Q: The target is the DUF5071 domain-containing protein from Flavobacterium columnare.

Target sequence: MNKSNLIPKNKEDVEFIKELELQSIEKVKEVIEELLEWMQDGNWPQASLIANYLKPHLNYFEKEIINVLNTNDDMWKYWIMKSLVLNSNEMPSKKILDKISQICYNPTQDEKESEVDIVAYEILNKYTSLPRSSKSEP

Starting binder: QSPEEIRRDKEALLAEIRRLRAEVHELARIAPLGDLEAHRYLAQLEVKFRALLARVEAADPTRRMRREVRFLRKRVSRLGAEIEAQL

This is the structural model for those sequences.
Amino acid sequence: MNKSNLIPKNKEDVEFIKELELQSIEKVKEVIEELLEWMQDGNWPQASLIANYLKPHLNYFEKEIINVLNTNDDMWKYWIMKSLVLNSNEMPSKKILDKISQICYNPTQDEKESEVDIVAYEILNKYTSLPRSSKSEP
Amino acid sequence: QSPEEIRRDKEALLAEIRRLRAEVHELARIAPLGDLEAHRYLAQLEVKFRALLARVEAADPTRRMRREVRFLRKRVSRLGAEIEAQL
Repeated sequence: MNKSNLIPKNKEDVEFIKELELQSIEKVKEVIEELLEWMQDGNWPQASLIANYLKPHLNYFEKEIINVLNTNDDMWKYWIMKSLVLNSNEMPSKKILDKISQICYNPTQDEKESEVDIVAYEILNKYTSLPRSSKSEP
Repeated sequence: QSPEEIRRDKEALLAEIRRLRAEVHELARIAPLGDLEAHRYLAQLEVKFRALLARVEAADPTRRMRREVRFLRKRVSRLGAEIEAQL
């Protein structure tokens, strides 16, 4: 199998998804990092296609997700969290949730300016019980 | 925040939006005419900047508006780098 057919060739390429959708997640391990790089801007059509393919398999690539969350690329973090983690149909792993909690309660200034902390709060609210009362309404 | 601080923050945000919009116009001027993807993306950015400018003119600055400007700045920077690489 030619693995280059599993990733977009350029910003005009949306045909890659047809081959990608045929693959089990285990067969695409080598290209997961490149697929996540195409999610740096959620306005790219490739980003939503890739998110739809990856989101059922969130915990399979937890290391790659945590690597993104450890970068200084706050827009990339925002879209990864919003499109994959928040929209996941399965419970994110403990390692993912611990990193999200760190961002929620101790965000960097860049994370605040990019609302990454707000997305972190939304994720925790969806998947855990939150200890902060300021978000509870009467 | 005082009304004066709010007004100053709003003026700064509007100035940034106008500066970024001017950069989009310059990129449209230098982008190769045959690069239809770049021109389409630049046109999309122009539409987003016009809409954001109107929203910021109509209201006090919010965290959401600041994030939107920050993200558009990053998009302009990335597109600019891609266009320059083709020249």

A: Every structure and effect here is predicted, and none rests on a binding measurement.

Q: What do R67K and E82Q do in the first round?

A: In helix 3, binder Arg67 rests against target Tyr78 and Ser114 and forms a salt bridge with Glu115, while binder Glu82 pairs with target Lys11. The substitutions are predicted to impair binding severely, so the starting design remains the current lead. No reliable pose emerges. Lysine's shorter reach and glutamine's lack of charge could both weaken those pairings.

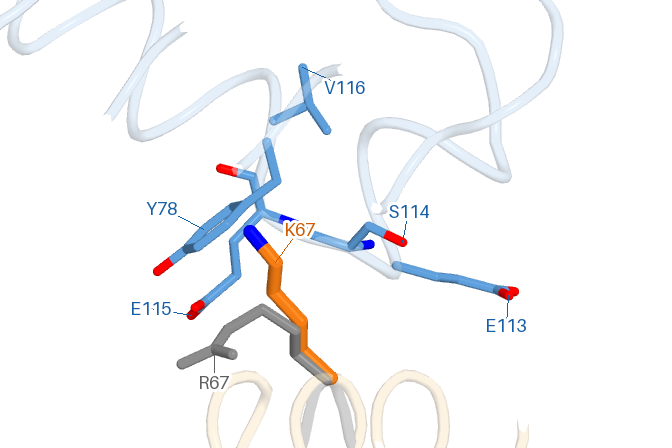
R67K overlaid on the earlier pose near target Tyr78, Ser114 and Glu115, with the old side chain gray, the new one orange and target residues blue. These views use one predicted model apiece and draw its polar contacts as dashes; the text goes by what most predictions agree on, which may be fewer bonds.

Q: What about R64P with R67K?

A: Binder Arg64, like Arg67, pairs with target Glu115. Predicted binding is greatly impaired. The binder shifts, Pro64 has no lasting contact, and Lys67 keeps Tyr78 and Glu115 but loses Ser114. Binder Glu37 also leaves target Lys11 and Glu12, and new contacts elsewhere apparently fail to compensate. Proline may distort helix 3.

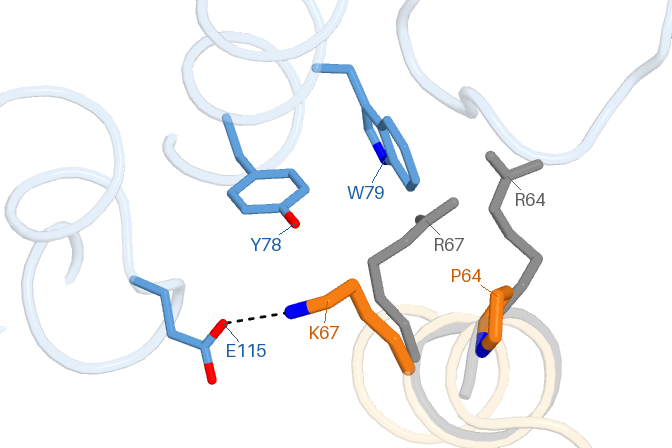
R64P and R67K near target Tyr78, Trp79 and Glu115, with the old binder overlaid on the new pose.

Q: And R67K with E82F?

A: These again replace the binder's partners for target Glu115 and Lys11, and are predicted to impair binding sharply. The model finds no convincing placement. Phenylalanine cannot form a salt bridge, but the recurring R67K may be equally responsible.

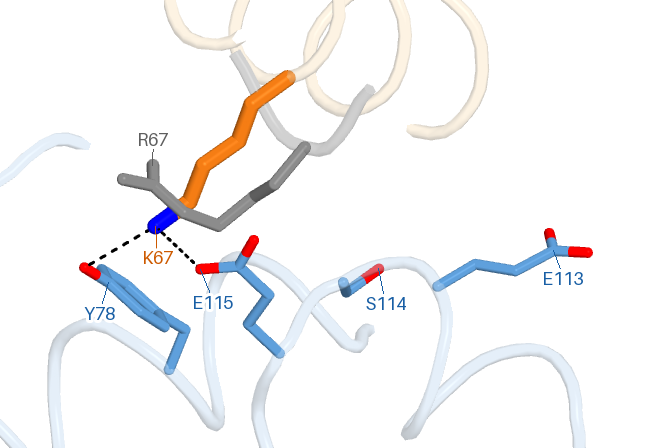
R67K beside target Tyr78, Ser114 and Glu115.

Q: How do E37L and R70Y fare?

A: Binder Glu37, in helix 2, lies against target Lys11 and Glu12, hydrogen bonding to the latter's backbone despite their like charges. Binder Arg70, in helix 3, forms salt bridges with target Asp74, Asp110 and Glu113 and a hydrogen bond with Ser114. This pair is predicted to impair binding. Leu37 touches only Glu12. Tyr70 hydrogen bonds to Asp74 and packs against Glu113 and Ser114, but a neutral ring probably serves this acidic cluster poorly. Binder Lys74 also loses its salt bridge to Asp74.

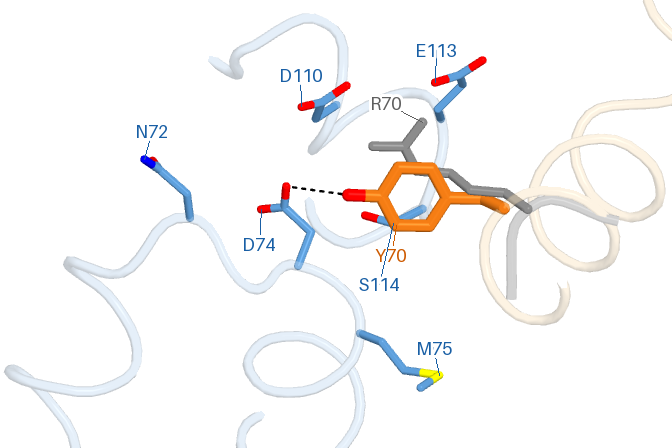
R70Y among target Asp74, Asp110, Glu113 and Ser114.

Q: What happens with K74R and E82L?

A: Binder Lys74 pairs with target Asp74 and leans on Met75, and binder Glu82 pairs with target Lys11. The prediction is heavily impaired binding, with no trustworthy pose. Arginine preserves the charge at 74, whereas leucine removes it at 82, making E82L a plausible but unproven culprit.

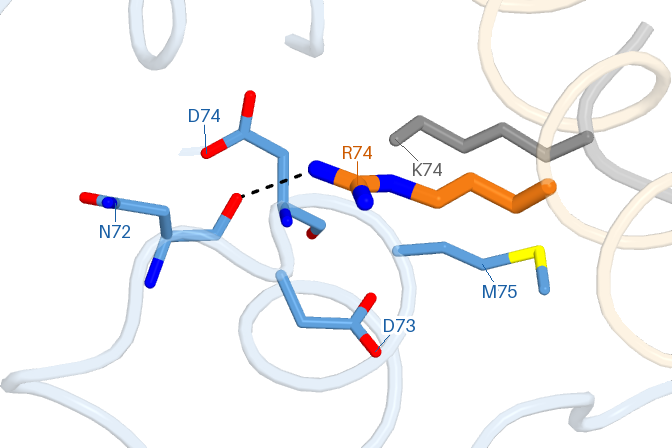
K74R near target Asp73, Asp74 and Met75.

Q: What comes of K48R with R67Y?

A: Binder Lys48, in helix 2, only grazes target Asn43, while binder Arg67 engages target Tyr78, Ser114 and Glu115. Binding is predicted to be severely impaired. The pose is too uncertain to read, though tyrosine could not supply the positive charge that Glu115 appears to favor.

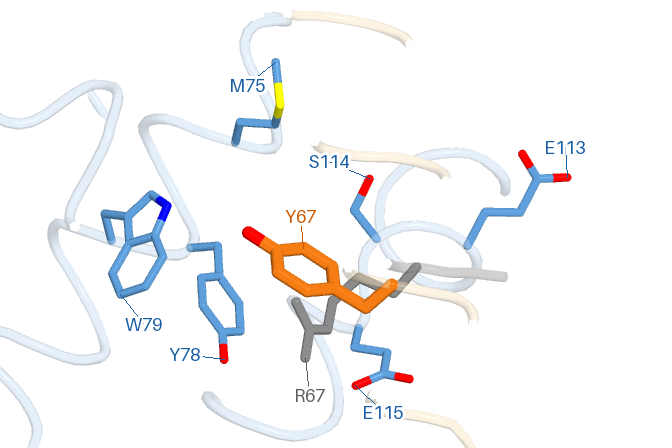
R67Y near target Tyr78, Ser114 and Glu115.

Q: And R70Y combined with E82D?

A: Binder Arg70 serves the target's acidic cluster, and binder Glu82 reaches target Lys11. Together the substitutions are predicted to impair binding greatly. Tyr70 sits much as before, and Asp82 makes no stable contact, suggesting that aspartate is too short. Binder Arg73 gains a salt bridge to target Glu113, but binder Glu37 and Lys74 lose contacts.

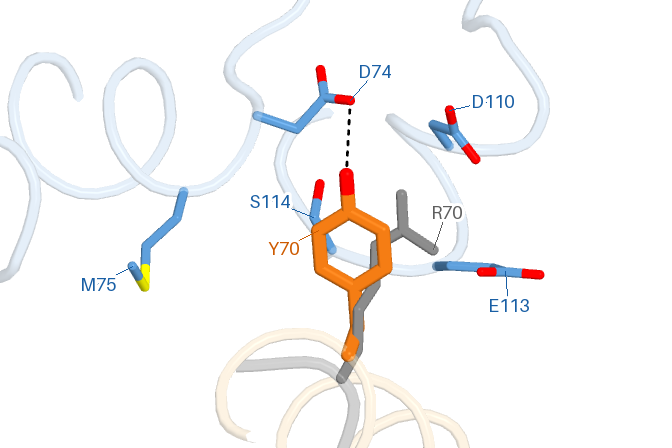
R70Y beside target Asp74, Asp110, Glu113 and Ser114.

Q: How about E37R and R70N?

A: Binder Glu37 adjoins target Lys11 and Glu12, and binder Arg70 sits amid the acidic cluster. A large impairment of binding is predicted, and the binder has no dependable position. Short, neutral asparagine seems ill suited to spanning the acids, and any attraction between binder Arg37 and target Glu12 does not rescue it.

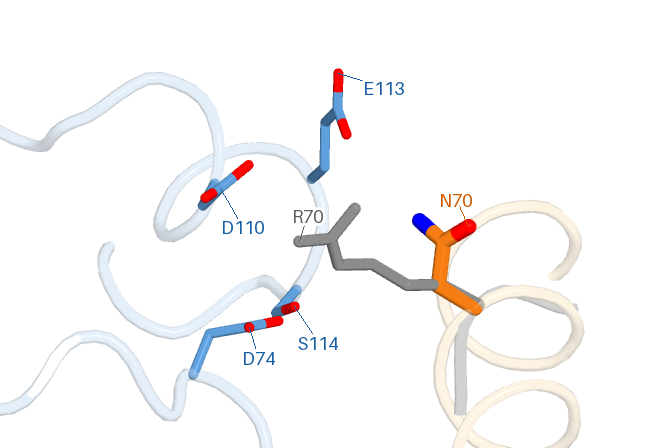
R70N overlaid on the earlier pose near target Asp74, Asp110 and Glu113.

Q: What follows from E37N with F71S?

A: Alongside the change to binder Glu37, by the target's Lys11 loop, this replaces binder Phe71, which nestles against target Met75, Tyr78 and Ser114 from helix 3. The round is predicted to impair binding drastically. No credible pose results, perhaps because small, polar serine leaves that largely hydrophobic patch uncovered.

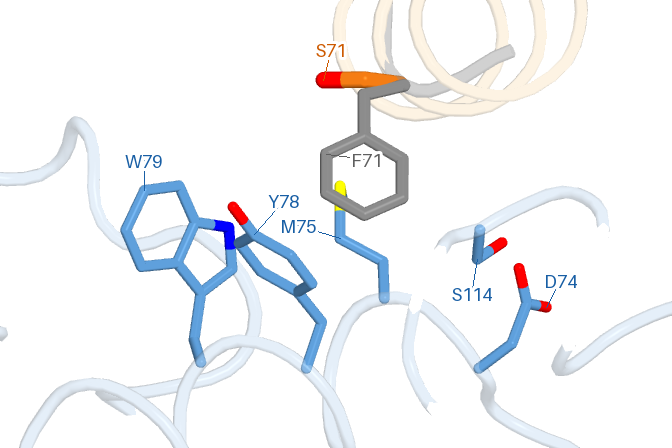
F71S overlaid on the earlier pose near target Met75, Tyr78 and Ser114.

Q: And F71D with K74R?

A: Binder Phe71 and Lys74 both touch target Met75, and the lysine also pairs with target Asp74. Here predicted binding is strongly impaired, with the placement unresolved. Aspartate would bring a negative charge to a greasy patch bordered by acids, a likely mismatch.

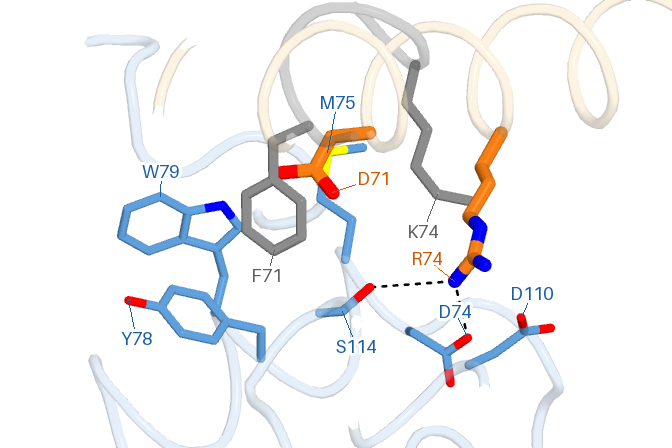
F71D and K74R near target Asp74, Met75 and Tyr78.

Q: What do R63K and R70H do?

A: Early in helix 3, binder Arg63 hydrogen bonds to the backbone of target Lys112, pairs with Asp117 and lies against Ile118. Binder Arg70 occupies the acidic cluster. Replacing both is predicted to impair binding severely, and no firm pose appears. Lysine offers fewer hydrogen bond donors, and histidine is shorter and mostly neutral, so either could be responsible.

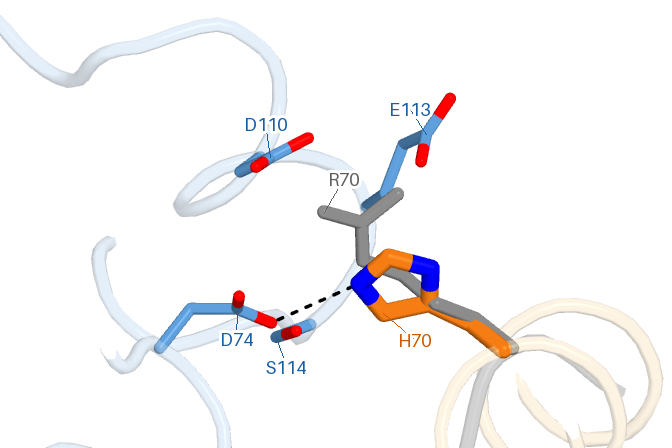
R70H near target Asp74, Asp110, Glu113 and Ser114.

Q: How does E37V with F49L turn out?

A: Binder Glu37 sits by target Lys11 and the like-charged Glu12, while binder Phe49, also in helix 2, has no regular target contact. These substitutions are predicted to improve binding, and both enter the current lead. Val37 packs against Glu12, and Leu49 stays off the interface. Relieving repulsion may help, but other replacements at 37 also removed the acid and fared poorly with their partners, so the credit is uncertain.

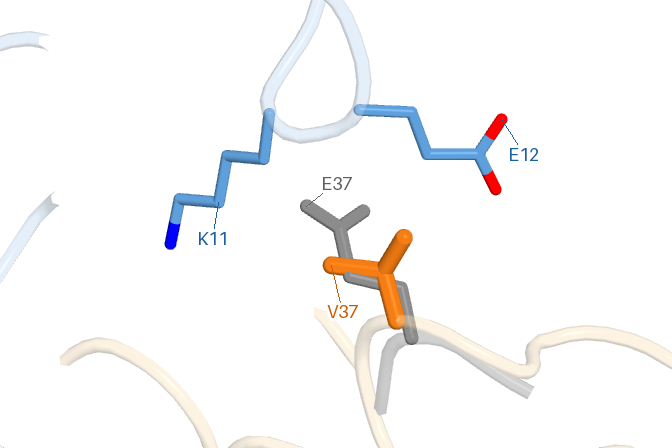
E37V beside target Lys11 and Glu12.

Q: What about R70L and R78Y on that lead?

A: Binder Arg70 still engages the acidic cluster, while binder Arg78, further along helix 3, now just brushes target Gln40, Asp41 and Met75. The pair is predicted to impair binding greatly. Tyr78 of the binder packs against target Gln40, Trp44 and Met75 and hydrogen bonds to Asp73, but Leu70 retains only Glu113. The lost salt bridges, including binder Lys74's, probably outweigh the added packing.

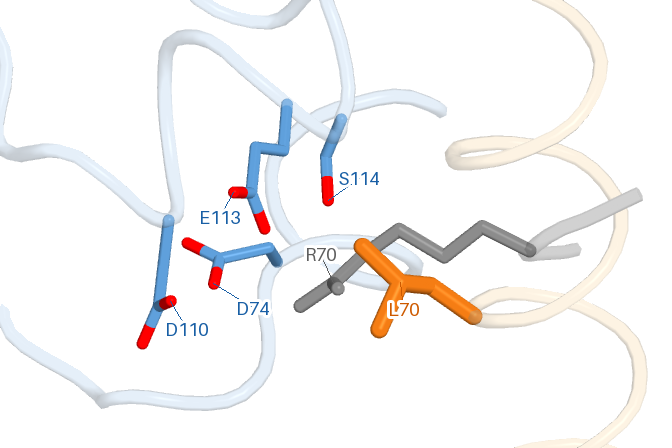
R70L among target Asp74, Asp110, Glu113 and Ser114.

Q: And Y41F with R75L?

A: Binder Tyr41, in helix 2, rests on target Lys11 and Trp44. Binder Arg75, in helix 3, touches target Asn43 and Met75 and pairs with Asp41. Impaired binding is predicted. Phe41 keeps the ring's contacts, and Leu75 still touches Asp41 and Met75 but cannot form the salt bridge. That may be the cost, although the missing tyrosine hydroxyl could matter too.

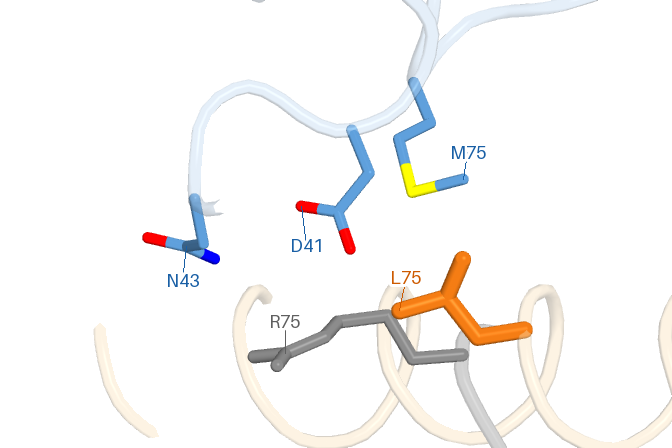
R75L near target Asp41, Asn43 and Met75.

Q: What is the effect of A58G and L72A?

A: Neither binder Ala58, in helix 2, nor Leu72, in helix 3, consistently touches the target. The round is predicted to improve binding, so both join the current lead. The new residues stay off the interface too. Binder Val37 gains target Asn10, Tyr41 hydrogen bonds to Trp44, and Arg63 reaches Glu115, while binder Arg64 loses Glu115 and Arg75 loses Asn43. The helices may settle differently, but the contacts give no clear explanation.

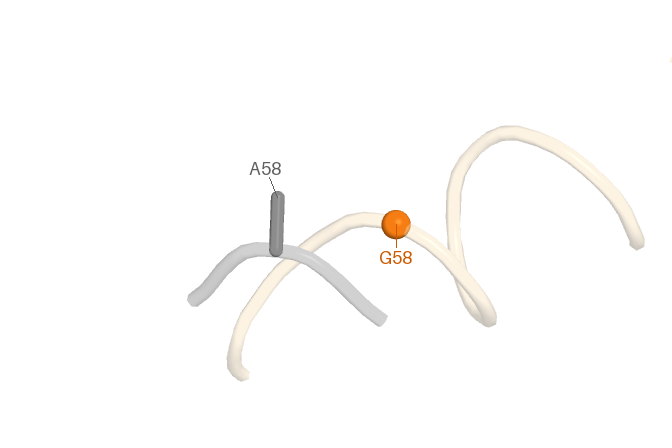
A58G, with no target residue close enough to draw.

Q: How do L33E and K74F fare?

A: Binder Leu33 lies in a loop without lasting target contact, and binder Lys74 engages target Asp74 and Met75. Binding is predicted to be sharply impaired. Glu33 finds no partner and Phe74 touches only Met75. The pose moves, separating binder Val37 from target Asn10 and breaking binder Tyr41's hydrogen bond to Trp44. This round cannot show which substitution causes the shift.

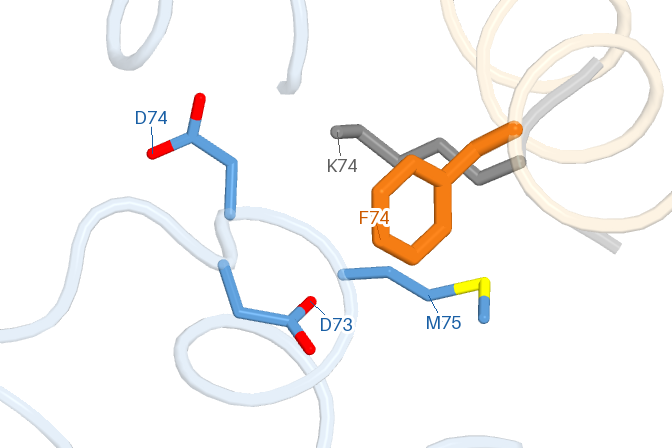
K74F near target Asp73, Asp74 and Met75.

Q: And R40E with K74R?

A: In the current lead, binder Arg40 of helix 2 pairs with target Glu12, and binder Lys74 with target Asp74. This combination is predicted to impair binding. Arg74 forms salt bridges with both Asp73 and Asp74, but Glu40 loses its partner and binder Val37 leaves target Asn10. Reversing the charge near Glu12 is a likely cause, though K74R has appeared only in poorer designs.

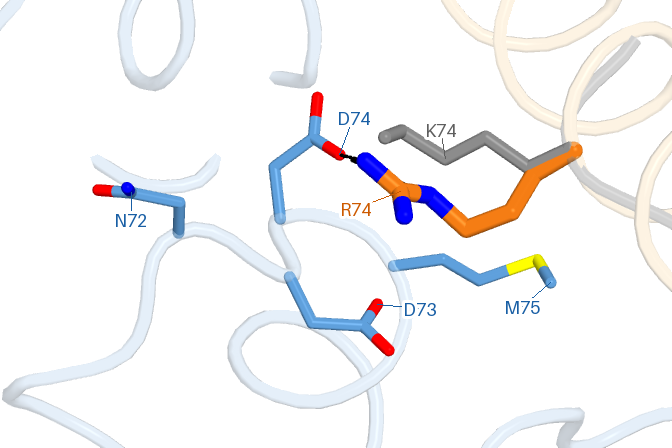
K74R beside target Asp73, Asp74 and Met75.

Q: What happens with K74F and L79M?

A: Binder Lys74 contacts target Asp74 and Met75, while binder Leu79, also in helix 3, has no steady partner. The substitutions are predicted to improve binding and are carried into the current lead. Phe74 packs against Asp74 and Met75, Met79 skims target Lys11, and binder Arg75 also settles on Met75. Fuller cover of that methionine may offset the lost salt bridge. Since K74F fared poorly with L33E, its partner substitution evidently matters.

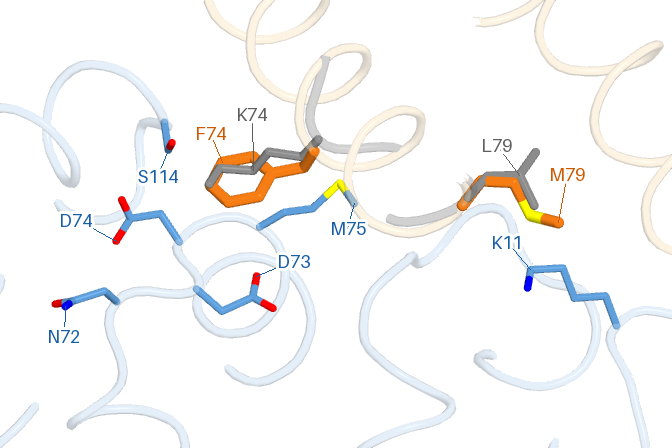
K74F and L79M near target Lys11, Asp74 and Met75.

Q: What about R70H with F71V?

A: Binder Arg70 holds the target's acidic cluster, and binder Phe71 covers target Met75, Tyr78 and Ser114. Changing both is predicted to impair binding severely, so the current lead stands. No reliable pose is found. Histidine probably supplies too little charge, and valine too little bulk.

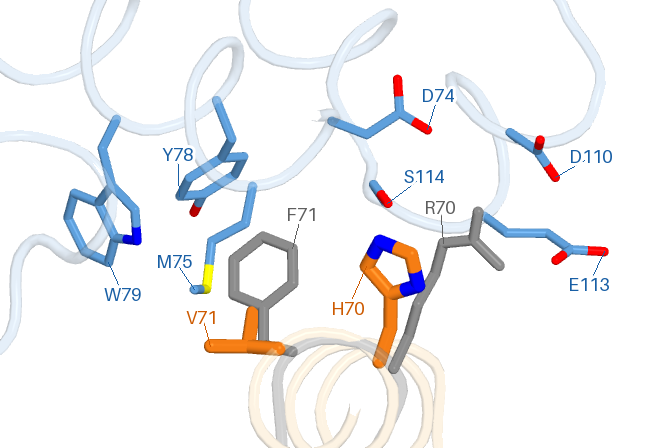
R70H and F71V overlaid on the earlier pose near target Asp74, Met75, Tyr78 and Glu113.

Q: Which design is best overall?

A: The one carrying E37V, F49L, A58G, L72A, K74F and L79M. Together they are predicted to improve binding greatly over the start, with a confidently modelled interface.

Final binder: QSPEEIRRDKEALLAEIRRLRAEVHELARIAPLGDLVAHRYLAQLEVKLRALLARVEGADPTRRMRREVRFARFRVSRMGAEIEAQL

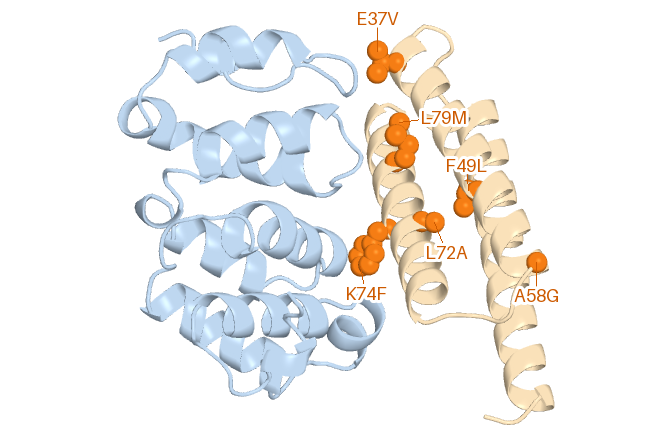
The final complex, with the target pale blue, the binder pale orange and side chains that differ from the start as orange spheres.

Q: What does this target want from a binder?

A: The predictions favor a helix presenting long, positive side chains to the target's acids, with aromatic packing between them. Binder Arg70 spans target Asp74, Asp110 and Glu113, while Arg63 meets Asp117, Arg67 meets Glu115, Arg75 meets Asp41, and Arg78 meets Asp73. Binder Phe71 covers target Met75 and Tyr78, and phenylalanine at 74 can extend the packing on Met75 in a suitable background.

Around the target's Asn10 to Glu12 loop, the favored binder residues are a small hydrophobic valine at 37, arginine at 40 for Glu12, tyrosine at 41 for Lys11 and nearby Trp44, and full-length glutamate at 82 for Lys11.

The predictions disfavor replacing binder Arg67 even with lysine, neutral residues at 70, small or acidic ones at 71, shortening or neutralizing Glu82, and proline within helix 3. Because every round pairs two substitutions, these preferences are inferences rather than isolated effects.